Nanobody designs against the Tse2 ADP-ribosyltransferase toxin domain-containing protein from Burkholderiales

Target sequence: MTNELKRIYEREGKTPRYFDDEVPCELFRGQHPDEYKAQQFLLQPHPGYTRTNQQTGQTVTRLADVKVVERNGEQFVLGCRCTSGEYRGLSTFDKPVSWFKPSWFNFSIAAGTKLPPGLAVTKDGYNRMRNATHYTIAPKDDMPLGLFLQTLKVLADQARFIGK

Starting nanobody, numbered sequentially like the target: QVQLVESGGRLVQTGGSLRLSCAASGDIFSDMIMGWFRQAPGKEREFVAAISLGTGRTYYADSVAGRFTISRDNAKNTVALQMNSLKPEDTAIYYCAAFRFEFGRIYEIYWGQGTQVTVSS

A model of the two together, with the target as the first chain:
Amino acid sequence: MTNELKRIYEREGKTPRYFDDEVPCELFRGQHPDEYKAQQFLLQPHPGYTRTNQQTGQTVTRLADVKVVERNGEQFVLGCRCTSGEYRGLSTFDKPVSWFKPSWFNFSIAAGTKLPPGLAVTKDGYNRMRNATHYTIAPKDDMPLGLFLQTLKVLADQARFIGK
Amino acid sequence: QVQLVESGGRLVQTGGSLRLSCAASGDIFSDMIMGWFRQAPGKEREFVAAISLGTGRTYYADSVAGRFTISRDNAKNTVALQMNSLKPEDTAIYYCAAFRFEFGRIYEIYWGQGTQVTVSS
Repeated sequence: MTNELKRIYEREGKTPRYFDDEVPCELFRGQHPDEYKAQQFLLQPHPGYTRTNQQTGQTVTRLADVKVVERNGEQFVLGCRCTSGEYRGLSTFDKPVSWFKPSWFNFSIAAGTKLPPGLAVTKDGYNRMRNATHYTIAPKDDMPLGLFLQTLKVLADQARFIGK
Repeated sequence: QVQLVESGGRLVQTGGSLRLSCAASGDIFSDMIMGWFRQAPGKEREFVAAISLGTGRTYYADSVAGRFTISRDNAKNTVALQMNSLKPEDTAIYYCAAFRFEFGRIYEIYWGQGTQVTVSS
């Protein structure tokens, strides 16, 4: 599966313009209240899952937030400059998600916040369903998984709680 | 939501031909990719073929290249897989799939229920 999907990504994928120094605009990310017991913003990639609609029998696979590959026994997260376009990252928007996820808490990262080394923000495009522009937080280049997760925590510590 | 309904799976002899069809309905995007995967008993689901609804570009697994042809009917949101020169190793459940391709990335894959293809010796 992975190798054939790579060929599709190489032809159909797009690598959006990225910012590697500062967050380009105020970015918002929602967090489910169940994950906010300690009042901490958890900037973490979510795993993939598969669900089945019981009425139709149709199944949907939601892919994991990041693509992880193994190289010489080490796990790497694919970065936004990956030639295959298979990289994914953590979703943010330039507006709060309150109107389509009204129970979720919003956190923001201020425009001009210095990105920790190794991270980038990509400007992906306007999302009509969300009425907001989508941005992705991802590694700039392929990056060891453990370092990526630690680096995300550094960025998360700079976030501000907005509320619902 | 995208709903996918496969049809056309049946028993055929080695060397025969078969055409599978997949009708898509719901939130169809012009840049979706649709295709076929298959799963033989005791094996993992494997890619067979795909077509981009936006560009018309086609993709094939090496094991089927030159024997299978994927095509689309633009008026009906239907994707077809023409399978020629069938071999017993093509025996599997064939699943239609649609990839939600947003911002240059695949986020979700929608799966049909599957249609059985059996190729006898």

All structures and effects on binding here are computed predictions, plausible but not measured.

1. With F103N, the binder is predicted to bind just as before. In the starting design, our first reference, F103 of CDR3 lies against target strand residues D124, G125 and H134. Asparagine gives up G125 but still reaches the other two, so an aromatic ring seems dispensable here. The reference is unchanged.

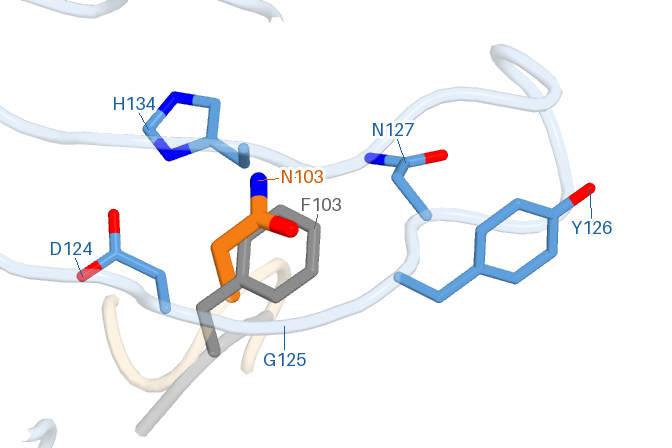
F103N beside target D124, G125, N127 and H134, with the old side chain gray, the new one orange and target residues blue, as in all close-ups. These views use one predicted model apiece and draw its polar contacts as dashes; the discussion ignores those that don't recur across predictions.

2. Introduced into the reference, S52R produces a predicted gain in binding. This CDR2 serine hydrogen-bonds to E12 on a target helix, whereas arginine lies against the glutamate and forms a salt bridge. Pairing the charges probably helps, though nearby contacts also shift: binder F99 gains target I8, for instance, while binder F47 loses it. This design becomes the reference.

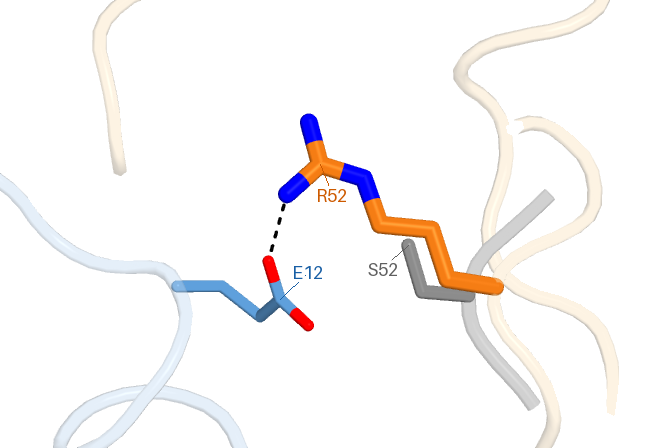
S52R beside target E12.

3. The Y107F variant is expected to bind about as well as the reference. This CDR3 residue hydrogen-bonds to target L63 from backbone to backbone, and phenylalanine does the same. The hydroxyl has no evident partner on the target, which would explain why it is not missed. We keep Y107.

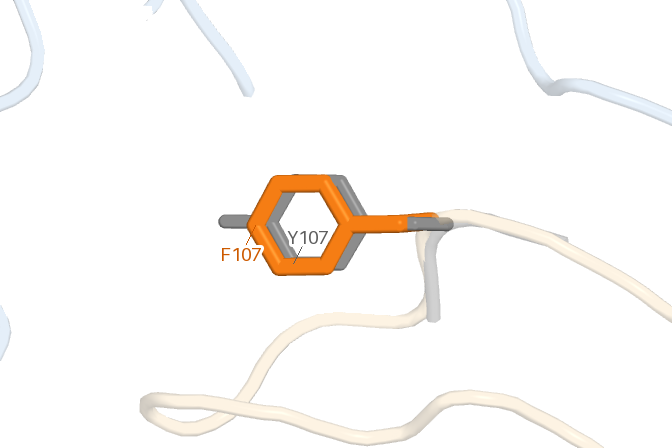
Y107F, with no target residue near enough to be drawn.

4. Against the target, the R105F variant is predicted to perform on par with the reference. R105 in CDR3 rests against target loop residues Y87 and R88, hydrogen-bonds to Y87 and forms a salt bridge with target D124. Phenylalanine loses the polar interactions but keeps the packing and adds target T136. Elsewhere, binder E102 gains a hydrogen bond to target N127, while binder R52 and R57 lose their salt bridges to target E12. Gains and losses may simply cancel, and R105 stays.

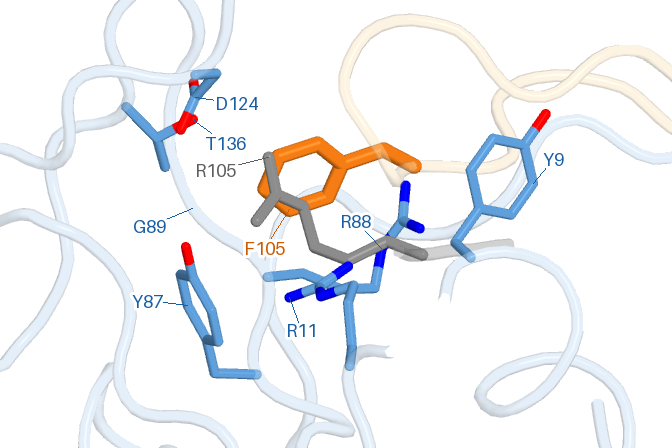
R105F among target Y87, R88, D124 and T136.

5. With R52N/R105V, the binder is predicted to bind less avidly. In CDR2, asparagine trades the salt bridge to target E12 for a neutral hydrogen bond. In CDR3, the short valine touches only target R88, giving up Y87 and D124. Lost charge pairing or lost reach could each be responsible, and we cannot separate them. Neither mutation is kept.

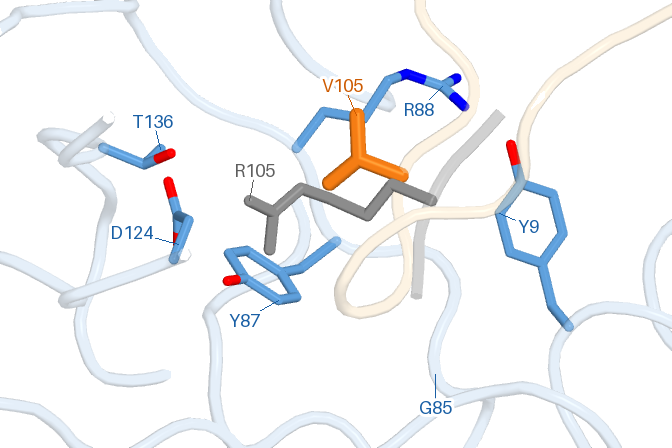
The R105V mutation near target Y87, R88 and D124.

6. Introducing I106Q produces a large predicted loss in binding. The CDR3 isoleucine nestles against target L5, Y9 and L63, with its backbone hydrogen-bonded to Y9. The glutamine variant cannot be placed reliably on the target, so there are no new contacts to read. A polar amide is presumably a poor occupant of this hydrophobic patch, and I106 is retained.

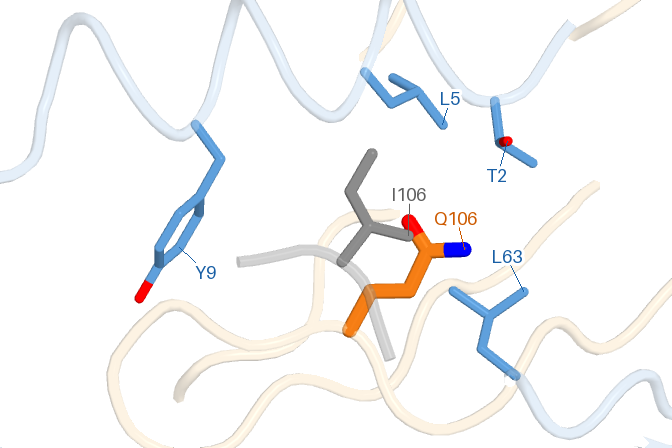
I106Q with target T2, L5, Y9 and L63.

7. The I109R variant is expected to bind far worse. I109, also in CDR3, pairs its backbone with that of target strand residue T61, and with arginine no dependable binding mode emerges. A backbone bond alone does not explain such sensitivity. The β-branched, hydrophobic isoleucine may help hold this stretch in the extended shape that pairing requires. The reference stands.

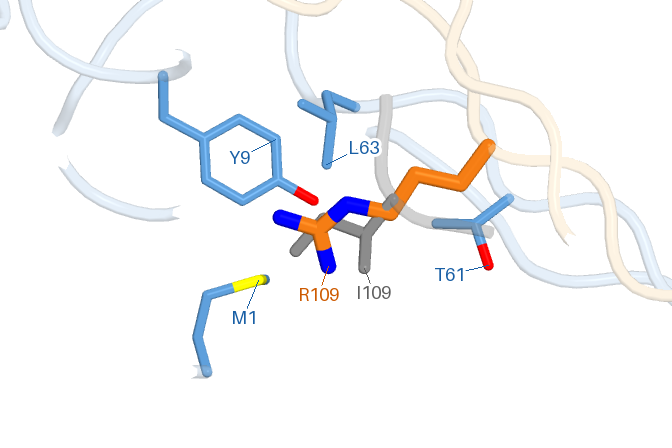
I109R near target M1, Y9, T61 and L63.

8. The R52K variant is predicted to outperform the reference. Lysine touches target E12 and forms a salt bridge with it just as arginine does, so the local contacts do not explain the gain. Around it, binder F47 regains target I8 and binder F101 picks up target Y9 and G13, though binder F99 loses target L5. The slimmer cation may let its neighbors settle better against the helix. The K52 design is now the reference.

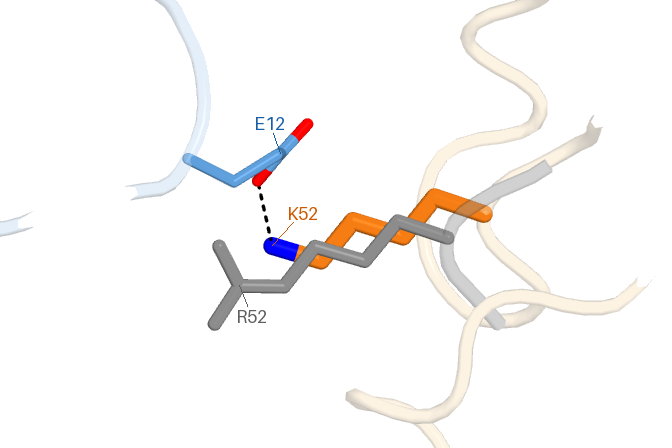
R52K beside target E12.

9. With F103P, the binder is expected to bind less avidly. Proline still touches target D124 and H134, losing G125 and adding a backbone hydrogen bond to target N127. Since asparagine was tolerated here, removing the aromatic ring is unlikely to be the whole cause. More likely proline constrains the CDR3 backbone, which fits binder R105 losing target Y87 and binder F101 losing target G13. We keep F103.

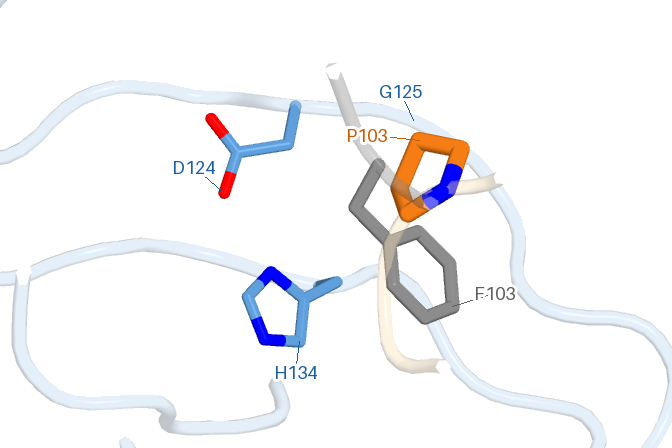
F103P near target D124, G125 and H134, with the old binder superposed on the new pose.

10. Introduced into the reference, Y59R produces a predicted loss in binding. This CDR2 tyrosine lies across I8 and R11 of the target helix and hydrogen-bonds to its E12. Arginine keeps only the I8 contact and brings its positive charge close to target R7. Repulsion and the lost hydrogen bond probably both count: a cation that suits position 52 meets a different environment here. Y59 stays.

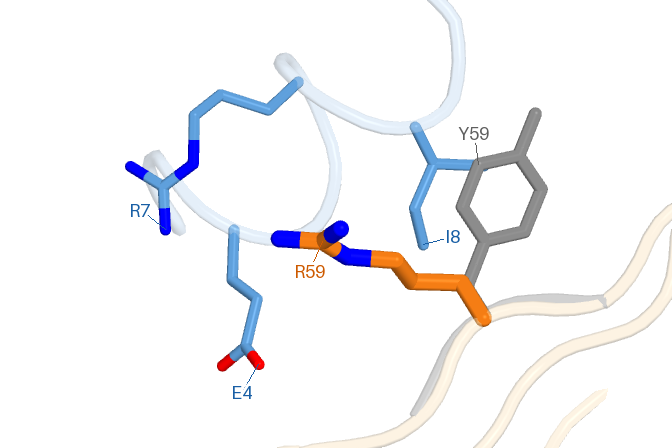
Y59R near target E4, R7 and I8, with the old binder overlaid on the new pose.

11. The F99T variant is predicted to bind worse. F99 in CDR3 leans on target I8, whereas the smaller threonine touches target Y9 instead, and binder K52 loses its salt bridge to target E12. The phenyl ring may both cover hydrophobic surface and help seat the helix against CDR2. The mutation is dropped.

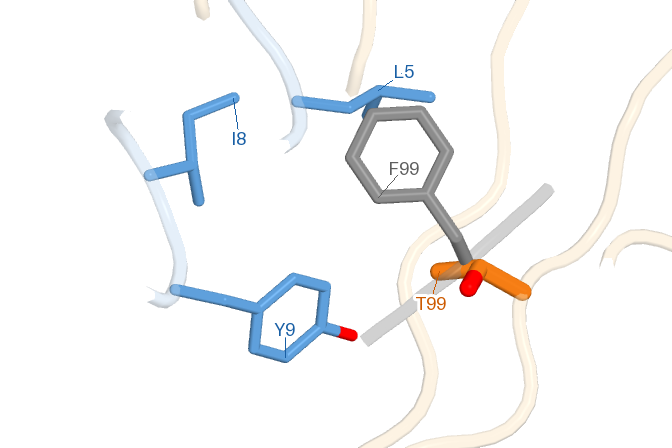
F99T with target L5, I8 and Y9.

12. The F101S variant is predicted to fall short of the reference. This CDR3 phenylalanine spreads over target I8, Y9, E12 and G13 at the end of the helix. Serine makes no persistent contact with the target, and the salt bridge from binder K52 to target E12 again disappears. A small polar side chain seems unable to stand in for that broad nonpolar face, so F101 remains.

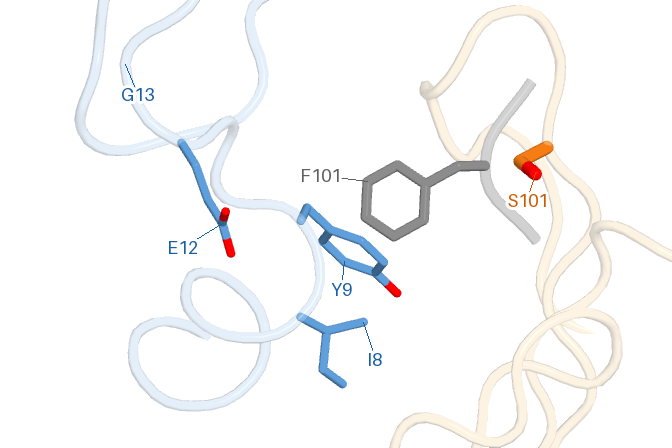
F101S with target I8, Y9, E12 and G13.

13. With I109S, the binder is expected to bind far less avidly. In the current reference, this CDR3 isoleucine touches target M1 as well as pairing with the backbone of target T61. Serine, like arginine earlier, leaves the placement of the binder uncertain. That both a small and a large polar residue fare so poorly suggests a need for isoleucine's hydrophobicity or shape. We keep I109.

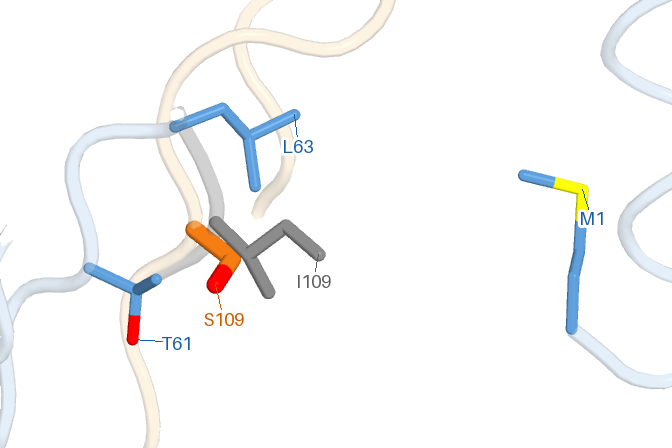
I109S near target M1, T61 and L63.

14. Introducing F101Y produces a predicted loss in binding. Tyrosine retains the contact with target Y9 but lets go of I8, E12 and G13. The added hydroxyl finds no hydrogen-bond partner on the target and may push the ring out of place. Taken with the serine result, this suggests that the site prefers a nonpolar ring of phenylalanine's size. The reference is unchanged.

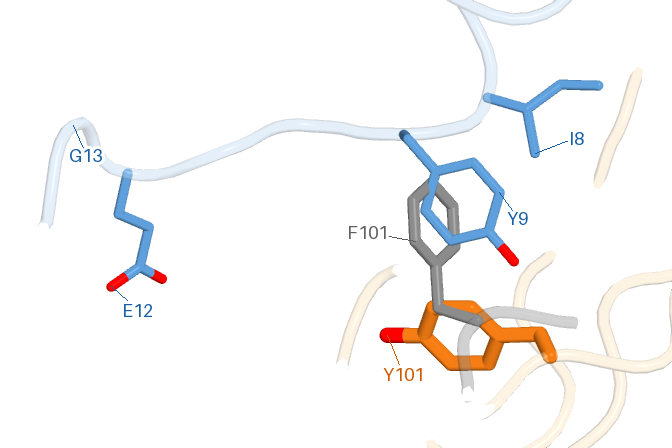
F101Y with target I8, Y9, E12 and G13.

15. The F103Y/E108D variant is predicted to bind better. Both mutations lie in CDR3. Y103 keeps target D124 and H134, loses G125 and adds a hydrogen bond to target N127. The shorter D108 preserves the contact with target V60 and the salt bridge to target R62, with less packing against that arginine. The new hydrogen bond or a less flexible salt bridge could help, but neither mutation is tested alone, so the credit belongs to the pair. Both are carried forward.

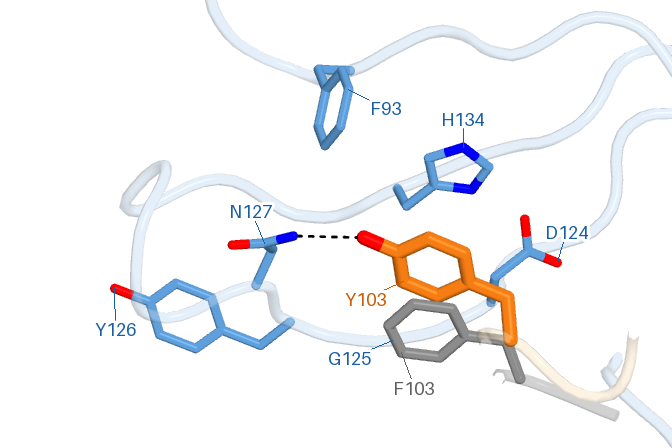
The F103Y mutation among target F93, D124, G125, N127 and H134.

The best design overall carries S52K/F103Y/E108D. It is predicted to bind far better than the starting nanobody, with a confidently modelled interface.

Final sequence: QVQLVESGGRLVQTGGSLRLSCAASGDIFSDMIMGWFRQAPGKEREFVAAIKLGTGRTYYADSVAGRFTISRDNAKNTVALQMNSLKPEDTAIYYCAAFRFEYGRIYDIYWGQGTQVTVSS

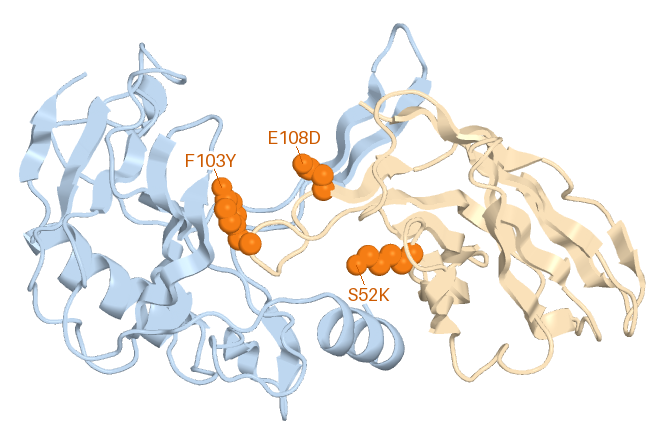
The final complex, with the target pale blue, the binder pale orange and side chains that differ from the start as orange spheres.

The predictions favor a binder that covers the target's N-terminal helix while pairing with the backbone from target T59 to L63. On the helix, they favor nonpolar rings at binder 99 and 101, tyrosine at 59, and a cation at 52 facing target E12, lysine more than arginine. Along the paired stretch, they favor isoleucine at binder 106 and 109, with backbone bonds from 107, 109 and framework W111, and an acid at 108 facing target R62.

There is more latitude at binder 103, 105 and 107, which accept asparagine, phenylalanine and phenylalanine respectively, while Y103 together with D108 gives the best predicted binding. The changes to avoid, on these predictions, are polar replacements at 106 and 109 above all, followed by threonine at 99, serine or tyrosine at 101, proline at 103, arginine at 59 beside target R7, and N52 combined with V105.